# A minibinder for UPF0102 protein A3F14_03155, edit by edit

Our target was the bacterial UPF0102 protein A3F14_03155.

Target sequence: MRPMDSQVIGKSAEAAACHFLETKGLRLLEKNYHCFYGEIDLIMQDLDDVVFVEVRQRSSKDYGNALESITKPKIKKLVKAATHFLQKKHWLYTINSRFDIIAIQASHGKTEVNWVKNAFWVDT

Starting binder sequence: NLEKIREVQREILALQEQWNEKMDEASAAYGMSAQGEKEHDAIMAYYLKVLDEKFAELRKLIREEAAAQ

Computed backbone of the complex, before any changes:
Amino acid sequence: MRPMDSQVIGKSAEAAACHFLETKGLRLLEKNYHCFYGEIDLIMQDLDDVVFVEVRQRSSKDYGNALESITKPKIKKLVKAATHFLQKKHWLYTINSRFDIIAIQASHGKTEVNWVKNAFWVDT
Amino acid sequence: NLEKIREVQREILALQEQWNEKMDEASAAYGMSAQGEKEHDAIMAYYLKVLDEKFAELRKLIREEAAAQ
């Protein structure tokens, strides 16, 4: 059974993450980029860098950091999707890029945003 | 020299366009299927290898041209 509520919550969290990053000076390039490898939640521009953003939503009862909760198979899919995006634009070898995580946490009527820059690496 | 640099740049562009065309063909033939993923992985692996080599060649030629200035 596919949870409809999780998709709606994800879109709301993605909008909050996008707004937060825009207040930090990043510019939106694309939302919900979909290709054969999967979906990238947000693609942003930070000066000359392209930033691929994974948005995660957590309750106050979830323990652990956002980086530790992303599985290796998910990381591999994100890297392939990002590679596909960059190649379609002919940016793969000319544009610096990175992967960030935005964790959205609702606590006591407040929305907290945790921004982890360079959350994971493609092999150096 | 500048002529060799331009030749390598043309080869890179052609390879990038071939890569995109191959990906589109695989998508049209197989869609989002498991076979489609395998085809896309094979295409990506091949062109990453060839383009990595071509861009390394290009960077070497550019460094050599700059050093001759």

Every structure and binding outcome here came from computational prediction, and none was measured.

## The helices facing target Lys80 to Thr94

The first step was Leu48Phe, in the binder's second helix, where the leucine only grazed target Thr83, Leu92 and Tyr93. The modelled interaction got weaker, so the starting design remained the parent sequence, the one on which the next edit was made. The phenylalanine did settle against target Thr83 and Leu92, but binder Met44 lost its packing against target Lys80. The larger ring may have gained its own contacts at a neighbour's expense.

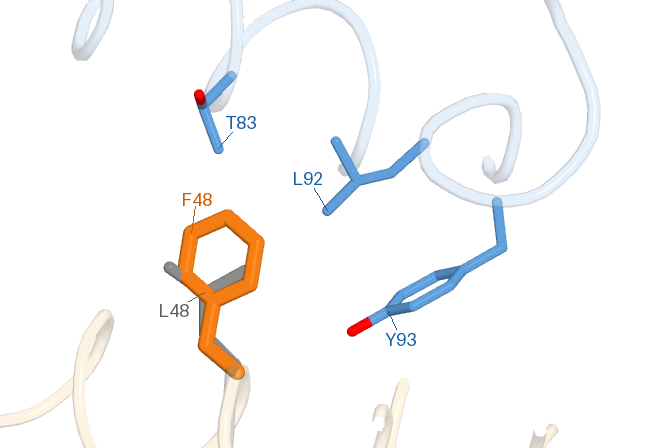
Leu48Phe beside target Thr83, Leu92 and Tyr93, with the old side chain in gray, the new one in orange and the target's residues in blue. These views use one predicted model apiece and draw its polar contacts as dashes; the description keeps to bonds found in a majority of the models.

Next came Gln16His, in the binder's first helix. The glutamine lay against target Gln87 and His90, and its backbone formed a hydrogen bond to that Gln87. This edit was predicted to improve binding, and it became part of the parent sequence. The histidine kept the packing and now bonded to target Gln87 through its side chain. Elsewhere, binder Asn20 gained a hydrogen bond to the same residue, binder Leu48 and Phe55 came to rest on target Thr83 and Thr94 respectively, and binder Asp52 lost its hydrogen bond to target Tyr93. A rigid ring that can both pack and form hydrogen bonds probably helped seat both helices.

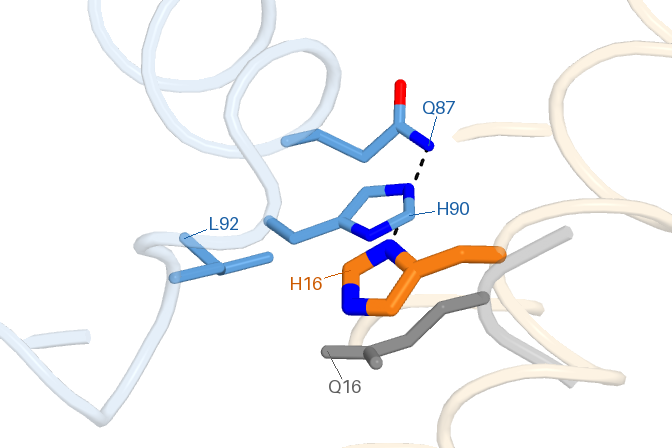
Gln16His with target Gln87, His90 and Leu92.

Asp41Trp took us back to the second helix, where the aspartate formed a salt bridge with target Lys80. By the score, the result was far inferior to the parent sequence. The binder could no longer be placed reliably on the target, so we had no new contacts to read. Trading a charge pair for a bulky neutral ring plausibly removed an attraction and crowded the site at once.

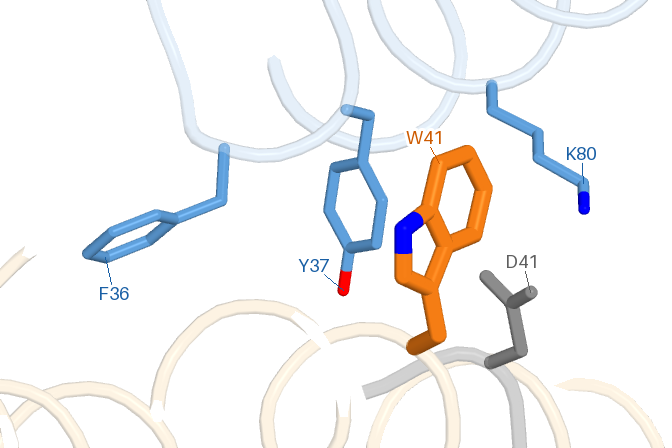
Asp41Trp with target Phe36, Tyr37 and Lys80.

With Asn20Glu, the edit fell on the first-helix asparagine that hydrogen-bonded to target Gln87. It was predicted to impair binding and was not kept. The glutamate made only glancing contact with target Gln87, Lys88 and His90, and the hydrogen bond was gone. You might expect an acid to pair with that lysine, but no salt bridge appeared. The longer side chain seems to have missed the old partner without finding a new one.

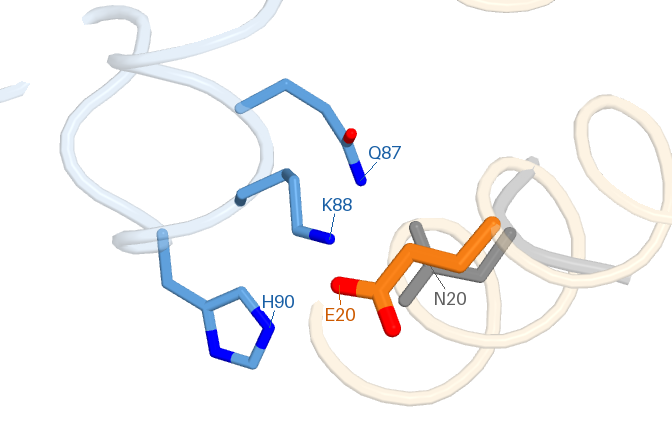
Asn20Glu near target Gln87, Lys88 and His90.

## The patch around target Thr83 and Leu92

Leu48Asp replaced a leucine that by now rested on target Thr83 and sent a backbone hydrogen bond to target Tyr93. The modelled interaction got much weaker, and the leucine stayed. No trustworthy arrangement of the complex emerged. A likely reason is that a carboxylate pays heavily for shedding its water, and this largely nonpolar patch offered little in return.

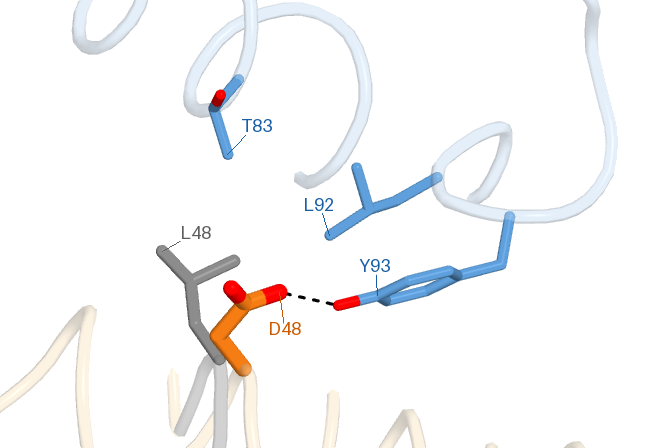
Leu48Asp with target Thr83, Leu92 and Tyr93.

What about Leu48Val, which put a smaller hydrocarbon in place of the same leucine, between target Thr83 and Tyr93? That design was inferior by the score and was set aside. The backbone hydrogen bond to target Tyr93 survived, but the packing against target Thr83 did not. Valine was probably too short. Taken with the phenylalanine and the aspartate, this suggested a site sensitive to size as well as polarity.

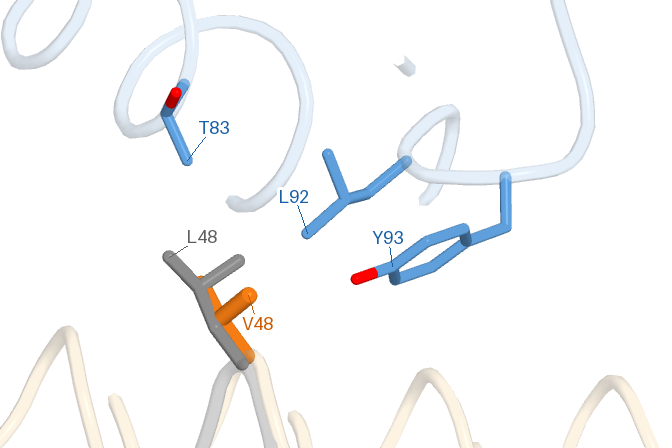
Leu48Val with target Thr83, Leu92 and Tyr93.

On the first helix, Trp19Leu changed a tryptophan that lay across target Gln87 and Leu92. The edit was predicted to impair binding severely, and the parent sequence stood. The prediction gave no dependable placement for this variant. Leucine is hydrophobic too, so the missing ingredient was presumably the broad, flat surface of the indole ring.

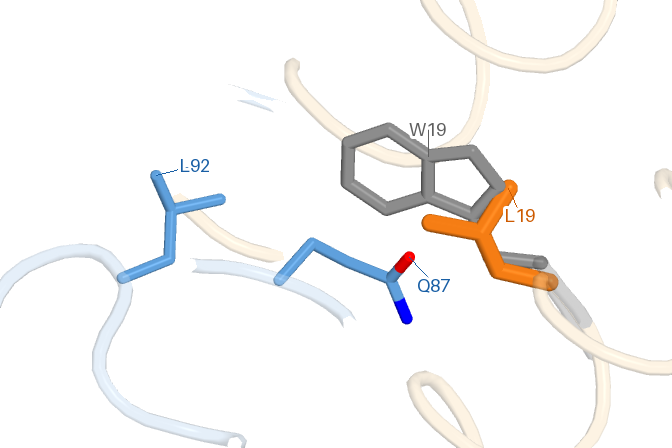
Trp19Leu beside target Gln87 and Leu92.

The following step, Trp19Thr, put a small polar residue where that tryptophan met target Gln87 and Leu92. Here the modelled interaction became far weaker, and the tryptophan was retained. Again the binder's position was too uncertain to yield contacts. Threonine covers even less area than leucine, so both results fit the idea that this position needed a large ring.

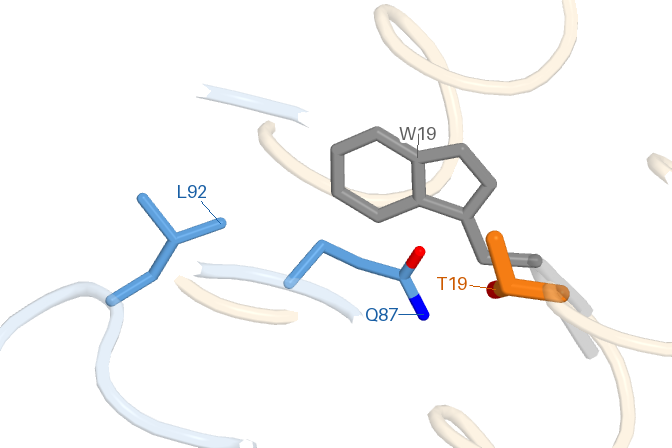
Trp19Thr beside target Gln87 and Leu92.

## The target loop from His90 to Thr94

Farther along the second helix, Phe55His altered a ring that leaned on target Tyr93 and Thr94. The score placed this variant below the parent sequence, which kept its phenylalanine. The histidine still met target Tyr93 but no longer packed against target Thr94. Being smaller and more polar, it probably covered this stretch of loop less well.

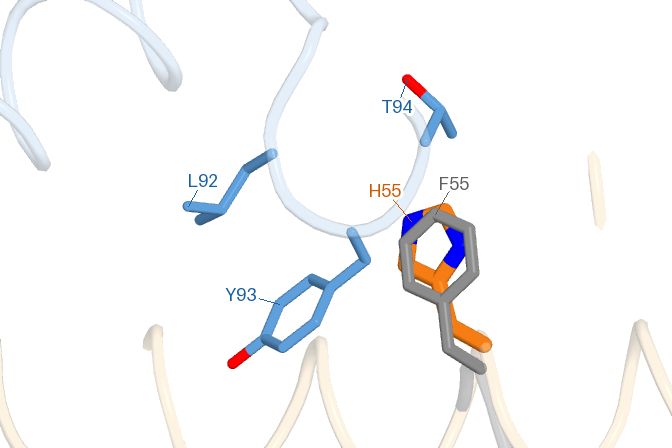
Phe55His with target Leu92, Tyr93 and Thr94.

Leu13Ser concerned a first-helix leucine that merely brushed target His90. The modelled interaction weakened, and the edit was dropped. The serine brushed the same residue, so the contacts did not explain the result. One possibility is that serine, which favors helices less than leucine does, made this part of the binder less steady.

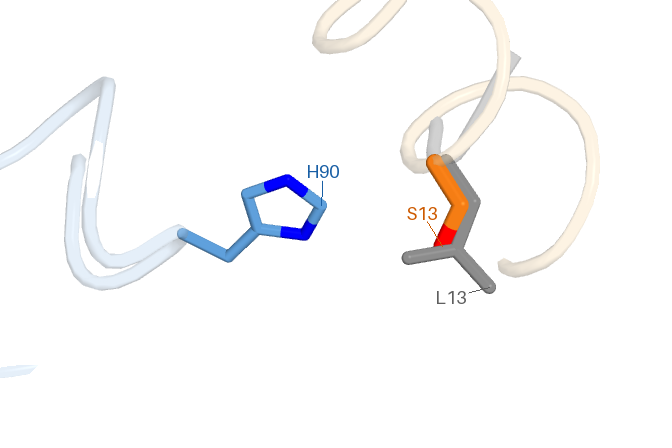
Leu13Ser near target His90.

## Target Tyr37 and the helix from Lys80 to Lys88

In the middle of the binder's second helix, Met44Gln replaced a methionine nestled among target Tyr37, Lys80 and Thr83. Predicted binding was greatly impaired, and the methionine stayed. The glutamine still packed against target Tyr37 and Thr83 and even hydrogen-bonded to the backbone of target Lys80. However, it no longer packed against that lysine, and binder Met23 lost its contact with target Tyr37. A new hydrogen bond apparently could not pay for putting a polar amide where a nonpolar chain had fitted.

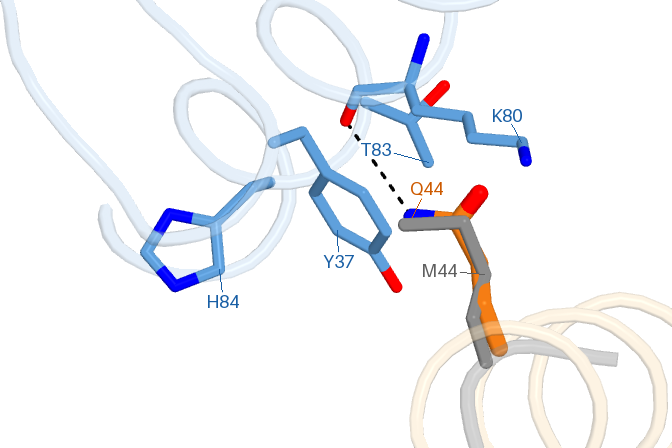
Met44Gln among target Tyr37, Lys80, Thr83 and His84.

Asn20His brought us back to the binder asparagine and its hydrogen bond with target Gln87. This design proved far inferior by the score and was not carried forward. It had no credible binding geometry for us to inspect. Histidine can form hydrogen bonds, but like glutamate it is larger than asparagine, so this spot may have required a compact polar group.

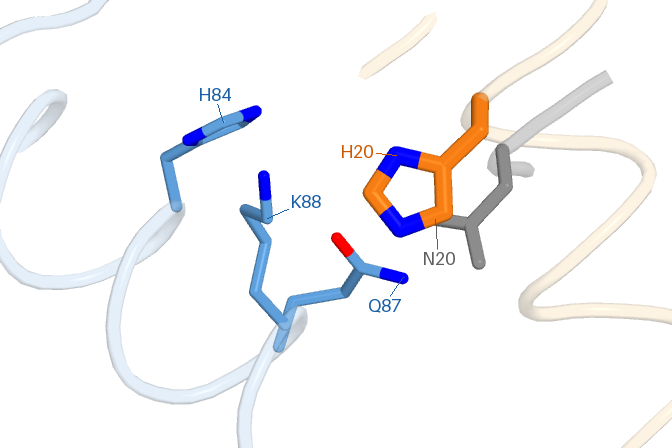
Asn20His with target His84, Gln87 and Lys88.

## The contacts at target Tyr93, Gln87 and Tyr37

Then came Asp52Tyr, on the second helix, where the aspartate sat against target Tyr93 without its original hydrogen bond. The modelled interaction got stronger, and this design, carrying Gln16His/Asp52Tyr, became the parent sequence. The new tyrosine packed against the very same target residue, so a change of partners could not account for the gain. More likely, an aromatic ring gave target Tyr93 a broader and less polar surface than a carboxylate had.

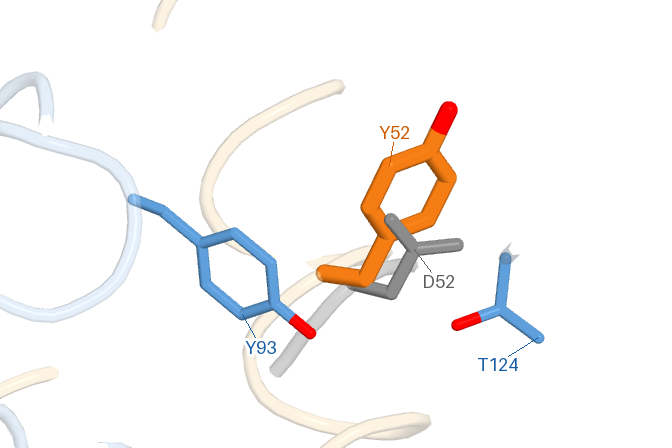
Asp52Tyr with target Tyr93 and Thr124.

His16Thr was made on this new parent sequence. There the histidine rested against target Gln87 and His90, its ring hydrogen-bonded to both the side chain and the backbone of that glutamine, and its own backbone bonded to the glutamine as well. The edit was predicted to impair binding sharply and was discarded. Threonine preserved the packing and the bond from the binder's backbone, but the side-chain bonds disappeared. Its hydroxyl probably could not reach as far as the ring nitrogens.

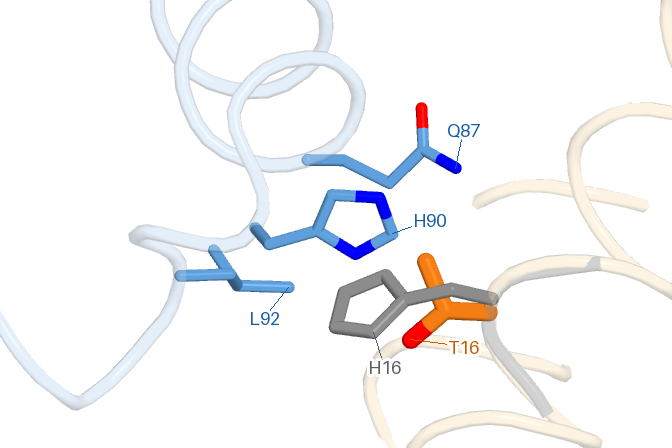
His16Thr with target Gln87, His90 and Leu92.

Met44Trp placed the largest side chain where methionine touched target Tyr37, Lys80 and Thr83. The outcome was a much weaker modelled interaction, leaving the parent sequence as it was. The tryptophan reached the same target residues, while binder Leu48 shifted its packing from target Thr83 to target Tyr93. That shift hinted that the rigid indole disturbed the seating of the helix, where flexible methionine could bend to fit.

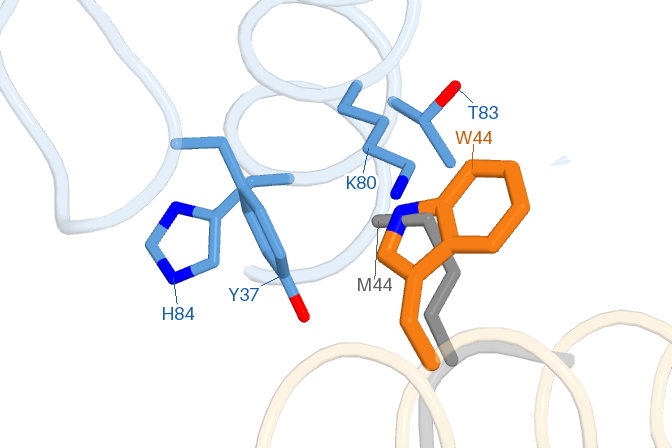
Met44Trp among target Tyr37, Lys80, Thr83 and His84.

With Tyr52Ile, a branched hydrocarbon replaced the binder tyrosine that lay against target Tyr93. The variant was inferior by the score, so the tyrosine remained. Isoleucine still contacted target Tyr93, but over on the first helix, binder His16 lost its hydrogen bond to the backbone of target Gln87. Hydrophobicity alone seemed insufficient to match tyrosine, whose ring may also have helped align the binder.

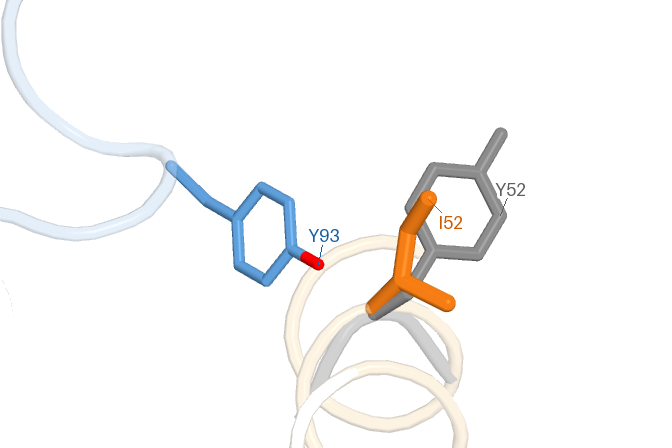
Tyr52Ile beside target Tyr93.

## The surface at target Gln87 and His90

His16Phe exchanged one ring for another at the position that hydrogen-bonded to target Gln87 and packed against both it and target His90. The modelled interaction weakened greatly, and the histidine was kept. Phenylalanine retained that packing and extended it to target Leu92, but it made no hydrogen bonds, and binder Leu48 came away from target Thr83. We can infer that the histidine's nitrogens mattered, beyond its flat shape.

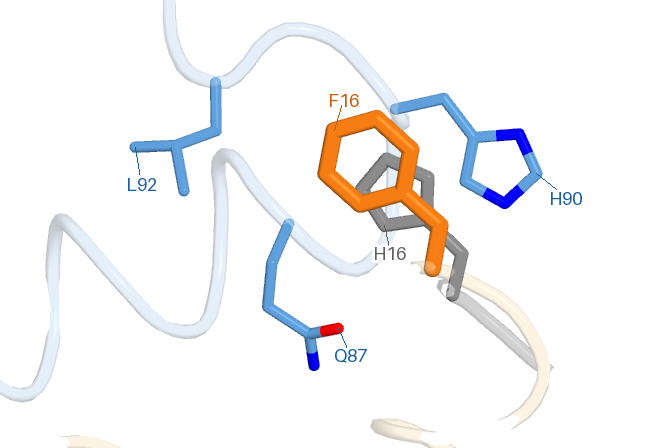
His16Phe with target Gln87, His90 and Leu92.

His16Glu put a flexible acid in place of the same histidine, with its bonds to target Gln87 and its contact with target His90. A large loss of binding was predicted, and the parent sequence was unchanged. The glutamate formed a hydrogen bond to target His90, but gave up the packing and every bond to target Gln87. That new polar link was probably a poor substitute for a ring that both packed and bonded.

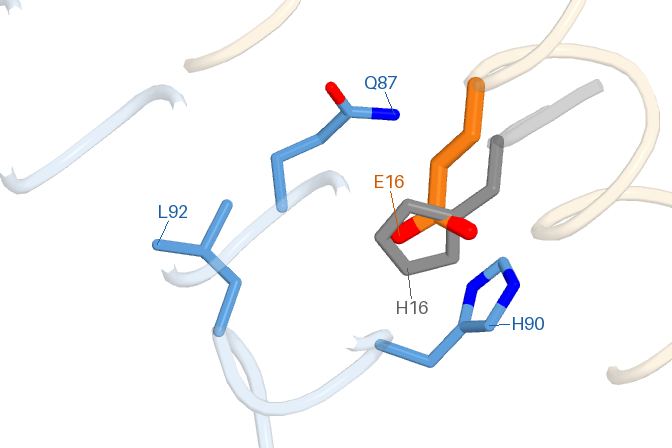
His16Glu with target Gln87, His90 and Leu92.

## The interface as a whole

The best design overall carried Gln16His/Asp52Tyr. It was far superior to the starting design by the score, and its interface was predicted with confidence.

Final binder sequence: NLEKIREVQREILALHEQWNEKMDEASAAYGMSAQGEKEHDAIMAYYLKVLYEKFAELRKLIREEAAAQ

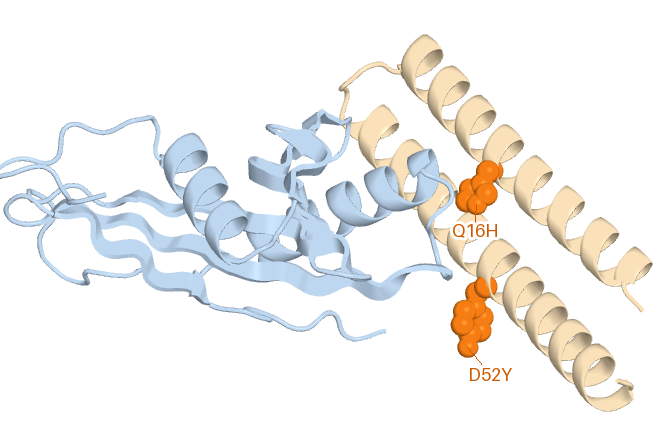
The whole final complex, with the target in pale blue, the binder in pale orange and the side chains changed by Gln16His/Asp52Tyr as orange spheres.

So what did this target want from a binder? Around target Gln87, the predictions favored close packing combined with well-placed hydrogen bonds from the first helix. That meant histidine at binder position 16, a broad tryptophan at 19 that also covered target Leu92, and a compact asparagine at 20.

Along the second helix, they favored an aspartate at binder position 41 to pair with target Lys80, a flexible nonpolar methionine at 44 among target Tyr37, Lys80 and Thr83, and a medium-sized leucine at 48. Against target Tyr93 they preferred aromatic rings, tyrosine at binder position 52 and phenylalanine at 55. Leucine was also preferred to serine at binder position 13, for unclear reasons. Binder Met23, Met32, Glu37 and His40 covered the target loop bearing Phe36 and Tyr37, but they were never edited, so their preferences remained unknown.

The predictions argued against shrinking binder Trp19, enlarging Asn20, swapping Asp41 for a bulky neutral ring, or giving up the side-chain hydrogen bonds of His16. At binder positions 44 and 48, they disfavored both polar and oversized side chains. Several of the rejected edits made a new contact while losing others, so the predictions favored side chains that suited their own site and also left their neighbours well seated.